A phenylalanine sits among charged side chains on the β-strands that form this site on the target, vacuolar protein sorting-associated protein 26A from flowering plants. All structures here are predicted, and every binding outcome is computed from them rather than measured.

Target sequence: MNYLLGAFKPACNISITFTDGKNRKQVPTKKDNGQIVMNPLFQSQETIAGKINIEPYQGKKVEHNGVKVELLGQIEMYFDRGNFYDFTSLVREIDVPGEIYERKTYPFEFSSVEMPYETYNGVNVRLRYVLKVTVTRGYAGSIVEYQDFVVRNYVPLPPINNSIKMEVGIEDCLHIEFEYNKSKYHLKDVILGKIYFLLVRIKIKNMDLEIRRRESTGAGANTHVETETLAKFELMDGAPVRGESIPVRVFLTPYDLTPTHKNINNKFSVKYYLNLVLVDEEDRRYFKQQEITLYRLKEETS

Starting design, a 74-residue minibinder: DDSEEDKEKVKELFEELVEAKRNGDAESFAEIRKKLAKEFGIYIYEDKNGNFTFVIPDKAYEEIAMEFLDLLNE

Folding the sequences together gives this model.
């Protein structure tokens, strides 16, 4: 019986080539098995076009009830694996019922595709884009081939990007100000700031600045939240002097960051925070969290 | 054990705290803050801009506090 499942191998090879061929930028993606594969990169409003090649294996022909290609944008919630929510579904029927007895090539085109959400692979959710080619058959079962692709959406520099002041304040006990240069940072940006110790009447052992990512899925009482500390920087080891300031310079390039994703298709959000943590000599933890917005900057041509 | 019961109670109080804020129930909000401080040593301070600072006595409460801090700042 196990060999019967293997005996239903497809009668043909299906391959997909894109119009711009090798000139299409490829990006590495990680499969569930840990394997790294290269997938083509697109942006929203691009035309996704190319050719589908169907080649019967030697001595075979393919009798079919139609050939179609689908462009699918899908969200999969990991508590419900295998069930994809299609937020985009475009179909082209590229052949009518008939036979394929030698290599056959089909052009396809999806013009100016609206893809407002980026590809995302998270802890409890993923958002993917795929081309799905289906050769529909009767008793033999359909032959299906998938081609994943990656969507990243690039934006210009924000026109307004004011500095932010975060205060850690406990009346008559602690007053620290952290002033940093922007509310919005691109994924390879540098956070520049300064910490001012205006009042410190507690004995501080150390202070850290953290970058945290918070993935939220679901709604209401069924919300699942995963928080990950992406980076932790020791700003101070030991007690500060009143009036002291500490410069802060954090390079974002080394971290595997995504843009901020706010309420994607009413299914999930990904938010980023700066978290200032002080630990006193009694191991009490004083913290304050401030959201920052991350975005993917459009690279300028010279 | 007692630490797991305390964490569950703290979670319930934070849920009530967020609900009180969403409903504009300042009296309940203040009462719950007082309860967190008195019973669990968890202090929540609001600055002049409406942003919150948390003080927690045990790292075990940190993830719970982080979850609800975002909701309180909405």
């Amino acid at each position: 019986m196990n060999y019967l499942l293997g005996a239903f191998k497809p009668a043909c090879n299906i391959s997909i080539t894109f119009t711009d061929g090798k000139n299409r930028k490829q990006v590495p993606t990680k499969k569930d098995n840990g394997q790294i594969v290269m997938n083509p990169l697109f942006q929203s409003q691009e035309t996704i076009a190319g050719k589908i090649n169907i080649e019967p294996y030697q001595g075979k022909k393919v009798e079919h009830n139609g050939v179609k290609v689908e462009l699918l944008g899908q969200i999969e919630m990991y508590f419900d694996r295998g069930n994809f929510y299609d937020f985009t579904s475009l179909v082209r029927e590229i052949d009518v019922p008939g036979e394929i007895y030698e290599r056959k090539t089909y052009p396809f085109e999806f013009s100016s595709v609206e893809m407002p959400y980026e590809t995302y692979n998270g802890v409890n959710v993923r958002l993917r884009y795929v081309l799905k080619v289906t050769v529909t058959r009767g008793y033999a079962g359909s032959i299906v081939e998938y081609q994943d692709f990656v969507v990243r959406n690039y934006v210009p520099l924000p026109p307004i990007n004011n500095s932010i002041k975060m205060e850690v304040g406990i009346e008559d006990c602690l007053h620290i100000e952290f002033e940093y240069n922007k509310s919005k940072y691109h994924l390879k940006d540098v956070i520049l700031g300064k910490i001012y110790f205006l009042l410190v009447r507690i004995k501080i052992k150390n202070m850290d600045l953290e970058i945290r990512r918070r993935e939220s899925t679901g709604a209401g009482a069924n919300t699942h939240v995963e928080t990950e500390t992406l980076a932790k920087f020791e700003l101070m080891d030991g007690a500060p002097v009143r009036g002291e300031s500490i410069p802060v310079r954090v390079f974002l390039t080394p971290y595997d960051l995504t843009p901020t994703h706010k309420n994607i298709n009413n299914k999930f959000s990904v938010k980023y925070y700066l978290n200032l943590v002080l630990v006193d000599e009694e191991d009490r933890r004083y913290f304050k969290q401030q959201e920052i917005t991350l975005y993917r900057l459009k690279e300028e041509t010279s | 054990d007692d630490s797991e019961e305390d964490k569950e109670k703290v979670k319930e109080l934070f849920e009530e705290l967020v609900e009180a804020k969403r409903n504009g129930d300042a009296e309940s909000f203040a009462e719950i803050r007082k309860k967190l401080a008195k019973e669990f040593g968890i202090y929540i301070y609001e600055d002049k801009n409406g942003n919150f600072t948390f003080v927690i006595p045990d790292k075990a409460y940190e993830e719970i506090a982080m979850e609800f801090l975002d909701l309180l700042n909405e």

That phenylalanine is the target's Phe287. The binder's second strand pairs with the backbone of Arg285 and Phe287, while its third helix covers the aromatic ring and reaches the target's Arg212, Arg214 and Tyr273. Below, residues numbered up to 74 belong to the binder and higher numbers to the target. Each mutant is made from, and compared with, the working design, the best found so far.

## Mutant 1: N51E and E62N

The N51E/E62N variant is predicted to bind the target worse. Asn51, in the second strand, only grazes the target's Lys288, whereas Glu62, in the third helix, forms salt bridges with Arg212 and Arg285. The mutant cannot be placed reliably on the target. Loss of the bridges is a plausible cause, although N51E may contribute.

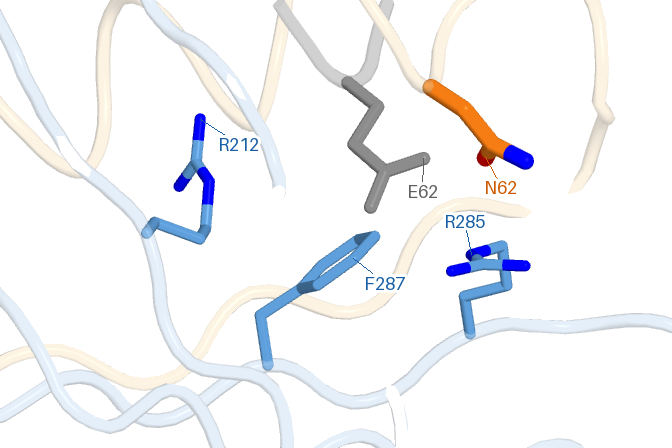
E62N near the target's Arg212, Arg285 and Phe287, with the old side chain gray, the new one orange and target residues blue. Throughout, dashed lines are the polar contacts of just the one model drawn; only those that persist from model to model count as bonds in the text.

## Mutant 2: V55D

The V55D variant is expected to bind the target far worse. Val55, in the second strand, rests against the target's Tyr286, and with aspartate no dependable binding mode emerges. A charge at this nonpolar contact is probably costly, and aspartate also suits a strand less well than valine.

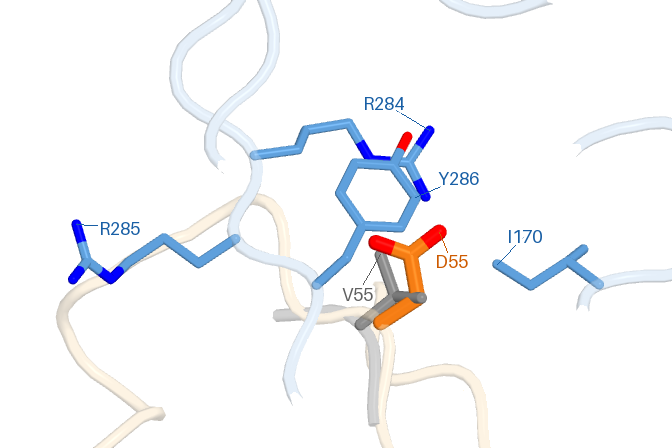
V55D, laid onto the earlier design's pose, beside the target's Ile170, Arg284, Arg285 and Tyr286.

## Mutant 3: K48L and E62A

For the K48L/E62A variant, the modelled interface is far weaker. Lys48 lies in a loop with no persistent target contact, while alanine at position 62 cannot bridge to Arg212 or Arg285. The mutant's placement is uncertain, and suspicion falls mainly on the missing glutamate, though its effect is not isolated.

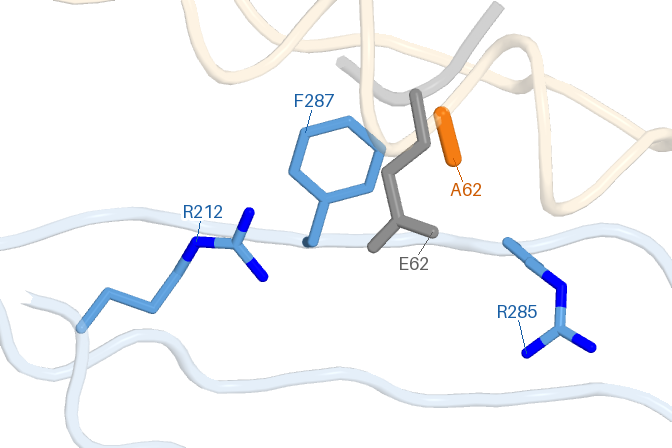
E62A with the target's Arg212, Arg285 and Phe287.

## Mutant 4: F52H and A65V

Relative to the working design, F52H/A65V is predicted to bind about the same. Strand position 52 brushes the target's Lys288 with either ring, and valine at helix position 65 meets Phe287 as alanine does. The binder's Asp70 gains a salt bridge with Arg214 without evident benefit, and neither substitution is kept.

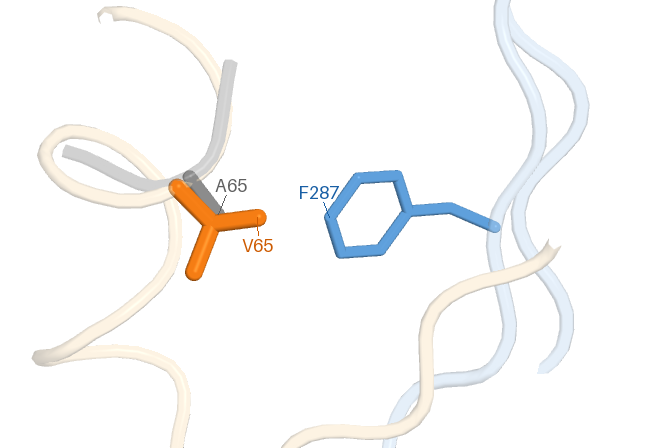
A65V beside the target's Phe287.

## Mutant 5: I56D and E62D

Should I56D and E62D be adopted, the target is expected to be held far more weakly. Ile56 pairs with the backbone of the target's Arg285 and lies against both that residue and Phe287. The mutant finds no convincing fit, perhaps because one aspartate puts charge beside the ring while the other shortens the reach toward the arginines.

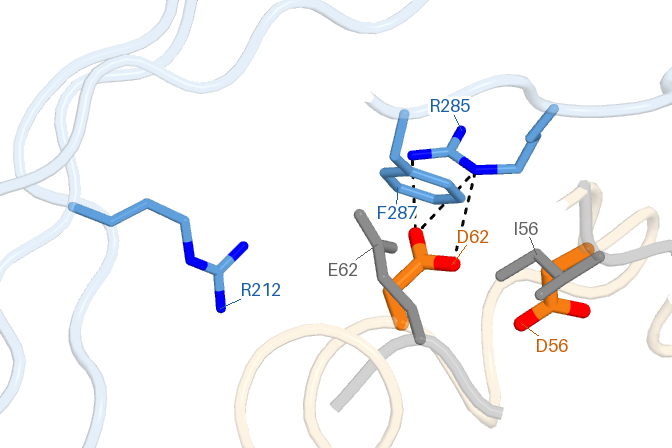
I56D and E62D with the target's Arg212, Arg285 and Phe287.

## Mutant 6: F54V

If F54V is made, the binder is predicted to bind the target better. Valine keeps this strand position's backbone hydrogen bond and side-chain contact with Phe287. New hydrogen bonds link the binder's Thr53 to Gly169 and Met66 to Gln289, suggesting that the smaller, β-branched residue lets the surfaces settle together. F54V enters the working design.

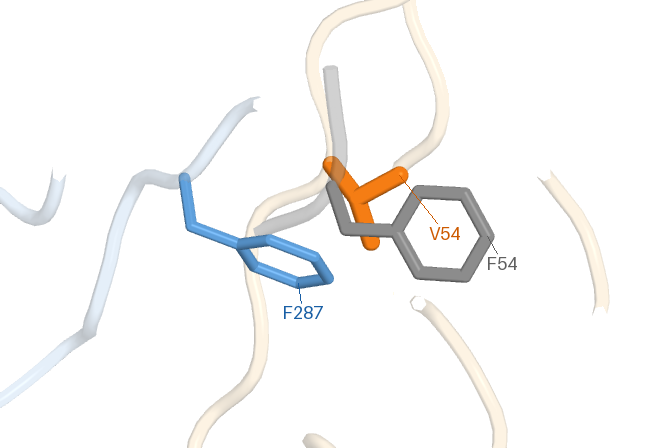
F54V beside the target's Phe287.

## Mutant 7: I56L and E63F

The I56L/E63F variant is modelled as binding about as well. Leucine preserves the backbone pairing with the target's Arg285 but loses isoleucine's packing against Arg285 and Phe287. In the helix, Phe63 still touches Thr227 but gives up a salt bridge to Arg212. The contacts do not explain why these losses are tolerated, and the working design is unchanged.

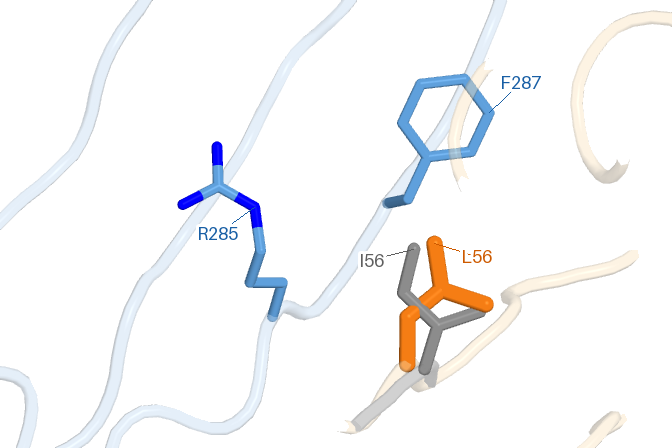
I56L with the target's Arg285 and Phe287.

## Mutant 8: K59N and A65E

The K59N/A65E variant binds far worse in the prediction. In the working design's third helix, Lys59 leans on the target's Arg285 despite their like charges, and Ala65 faces Phe287. No reliable complex emerges. Since valine is tolerated at position 65, charge against the ring seems a likelier problem than size, but K59N may also matter.

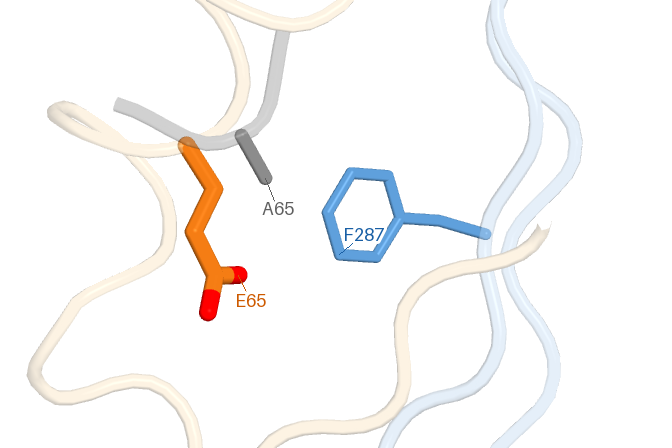
A65E beside the target's Phe287.

## Mutant 9: M66K and D70A

For the M66K/D70A variant, the computed interface is stronger. Lys66 keeps methionine's contacts from the helix to Arg212 and Phe287 and adds a salt bridge with the target's Glu210. Ala70 trades aspartate's polar bonds to Arg214 and Tyr273 for simple packing and removes a negative charge near Glu291, while the binder's Glu74 takes over the bridge to Arg214. Better charge matching may explain the joint gain, and both substitutions are carried forward.

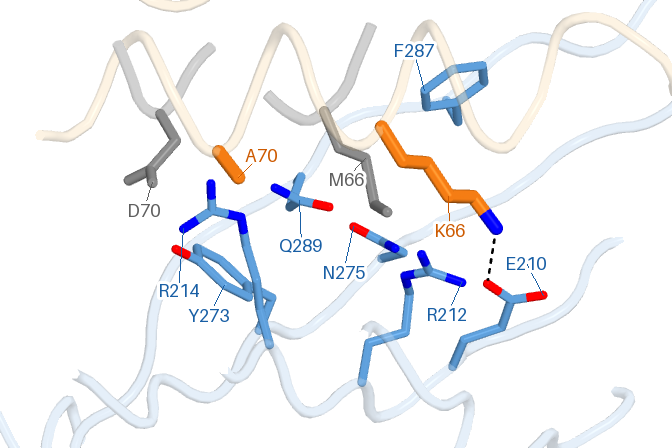
M66K and D70A among target residues including Glu210, Arg212, Arg214, Tyr273 and Phe287.

## Mutant 10: K59M and E62K

Relative to the working design, K59M/E62K is predicted to bind far worse. Lys59 lies against the target's Arg285, and Glu62 at this stage sits near Glu210 without steady salt bridges. Both substitutions might relieve repulsion, so these contacts do not explain why the mutant cannot be positioned reliably. A lysine at position 62 may be repelled by the nearby arginines.

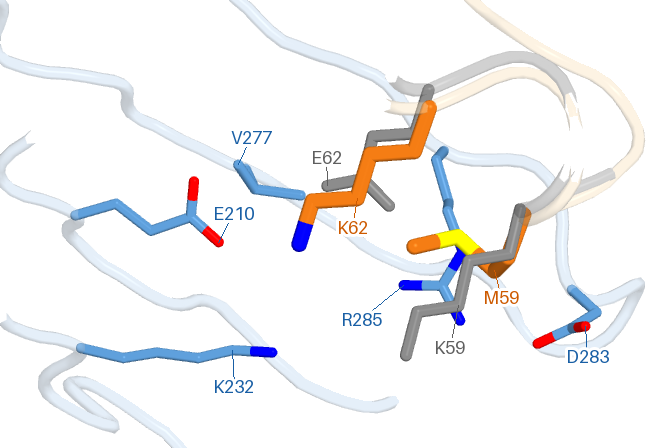
K59M and E62K, laid onto the earlier design's pose, near the target's Glu210, Lys232, Asp283 and Arg285.

## Mutant 11: Y45K

Should Y45K be adopted, the target is expected to be held about equally tightly. Tyr45, in the first strand, contacts the target's Ile170. Lysine instead forms a salt bridge with Glu171, and the binder's Val55 picks up contact with Ile170. The exchange appears even and is not retained.

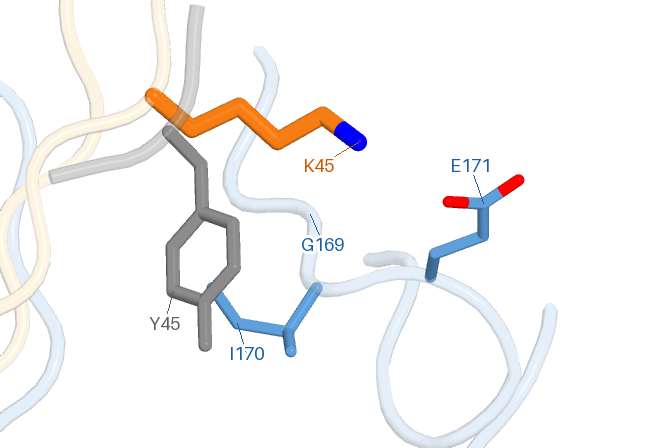
Y45K with the target's Gly169, Ile170 and Glu171.

## Mutant 12: V54E and K59E

If V54E and K59E are made, predicted binding becomes far worse. Val54 pairs with and touches the target's Phe287, and Lys59 adjoins Arg285, but the mutant has no well-defined position. Glutamate at 59 could in principle attract that arginine, so charge beside Phe287 is the more obvious suspect, though the effects are not separated.

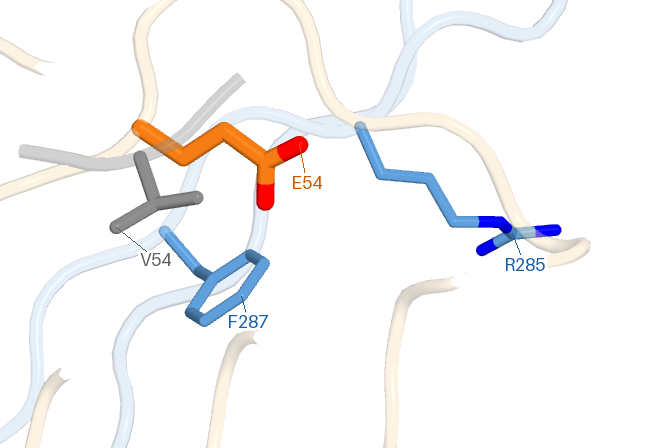
V54E, laid onto the earlier design's pose, with the target's Arg285 and Phe287.

## Mutant 13: K66Y and E67K

The K66Y/E67K variant is predicted to bind the target worse. Tyr66 still covers Phe287 and hydrogen-bonds to Glu210 and Asn275, but lacks lysine's salt bridge. Its helix neighbour Lys67 touches Val225 in place of glutamate's bridge to Arg214, and the binder's Thr53 loses its bond to Gly169. The new contacts apparently fail to repay these losses.

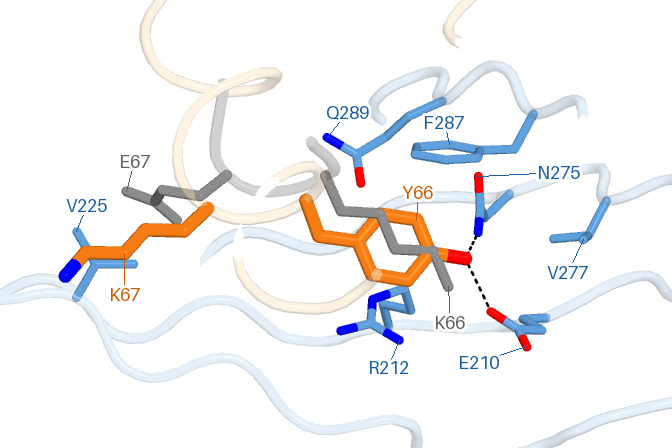
K66Y and E67K among target residues including Glu210, Val225, Asn275 and Phe287.

## Mutant 14: G41D and F52P

The G41D/F52P variant is expected to bind the target better. Loop residue Gly41 has no lasting contact, whereas Asp41 forms a salt bridge and a backbone hydrogen bond with the target's Arg284. Pro52, like phenylalanine, only skims Phe287 and Lys288. Nearby, Asn51 gains a backbone hydrogen bond to Lys288, and Val54 loses side-chain contact with Phe287. The new charge pair, a reshaped strand or both could be responsible, and both substitutions are kept.

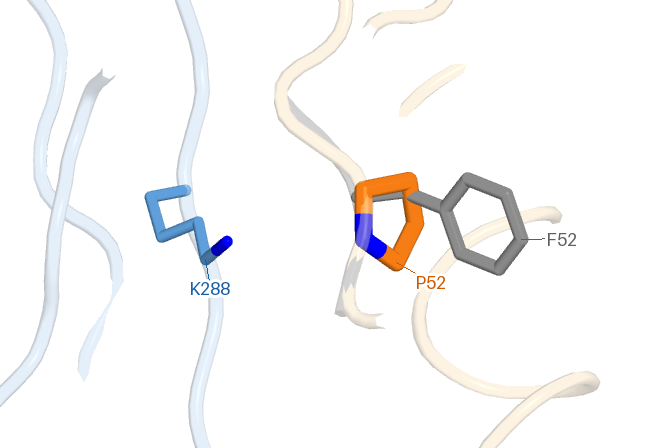
F52P beside the target's Lys288.

## Mutant 15: Y45H and N51Q

For the Y45H/N51Q variant, modelled binding is essentially unchanged. Histidine meets the target's Ile170 as tyrosine does, and glutamine preserves the backbone hydrogen bond to Lys288. These conservative substitutions seem to reproduce the existing contacts and are not adopted.

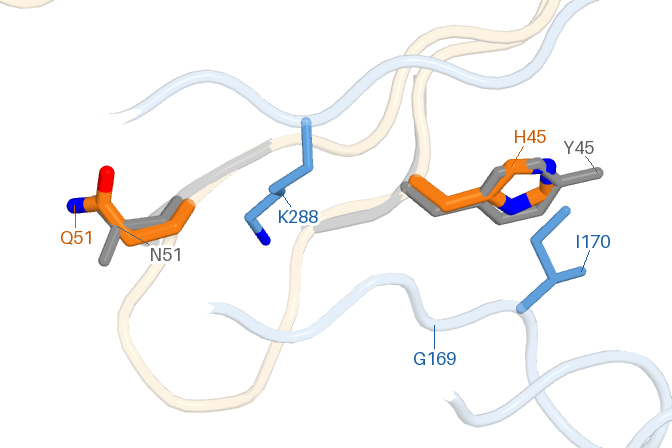
Y45H and N51Q with the target's Gly169, Ile170 and Lys288.

## Mutant 16: N51Q and D58G

Relative to the working design, N51Q/D58G is computed to bind about the same. The bond from position 51 to the target's Lys288 again survives. Loop residue Asp58 has no regular partner, and glycine only brushes Asp283 and Arg285. The binder's Lys59 nears the like charge of Arg285 and Lys66 loses contact with Asn275, at little apparent cost. Neither substitution is kept.

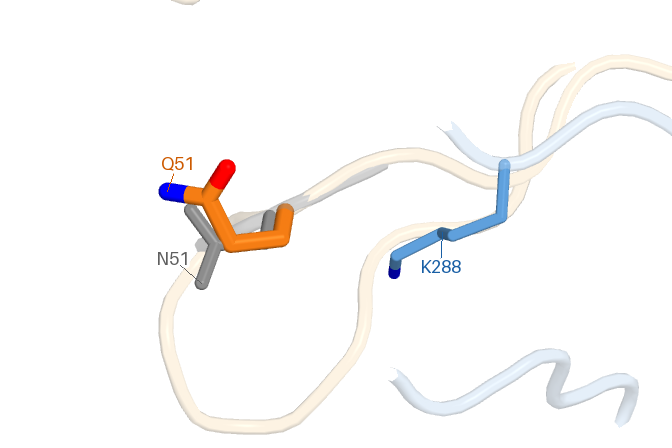
N51Q beside the target's Lys288.

## Mutant 17: N73H

With N73H, the target is expected to be held about as tightly. Asn73, at the end of the third helix, makes only glancing contact with Tyr273 and Glu291, and histidine makes none consistently. Lys66 again parts from Asn275. Position 73 appears peripheral, and the working design stands.

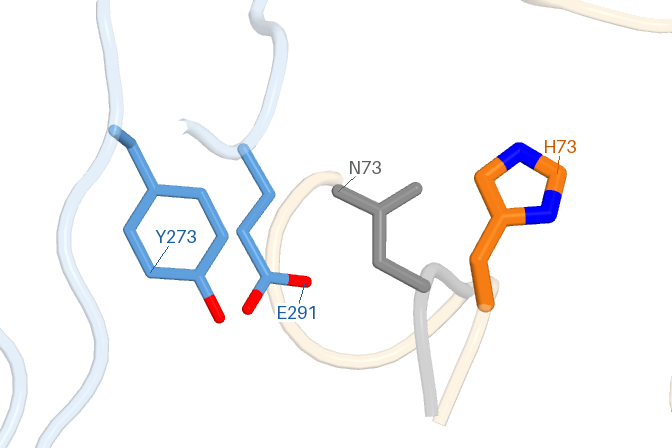
N73H with the target's Tyr273 and Glu291.

## The resulting design

The best design overall is mutant 14, which carries G41D, F52P, F54V, M66K and D70A. It is predicted to bind far better than the starting design, and its interface is modelled with confidence.

Final sequence: DDSEEDKEKVKELFEELVEAKRNGDAESFAEIRKKLAKEFDIYIYEDKNGNPTVVIPDKAYEEIAKEFLALLNE

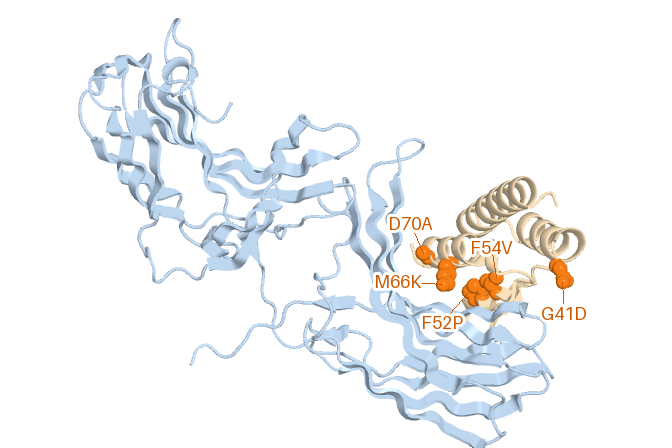
The whole final complex, with the target pale blue, the binder pale orange and side chains that differ from the start as orange spheres.

The predictions favor a binder that pairs a strand with the target's Arg285 to Phe287 and surrounds the phenylalanine with nonpolar surface. Suitable residues are valine at binder positions 54 and 55, isoleucine or leucine at 56, and alanine or valine at 65, with Leu69 also touching the ring. Around this core they favor complementary charges: Lys66 for the target's Glu210, and acidic residues at 41, 62, 67 and 74 for Arg284, Arg285 and Arg214, although none of these is tested alone. Positions 45, 52, 58, 63 and 73 appear more permissive.

The predictions argue against acidic side chains at 54, 55, 56 and 65, most directly at 55, and against giving up the salt bridges of Lys66 and Glu67 together. Glu62 and Lys59 are also best retained, since every mutant that replaces either is predicted to bind worse, though always alongside another substitution.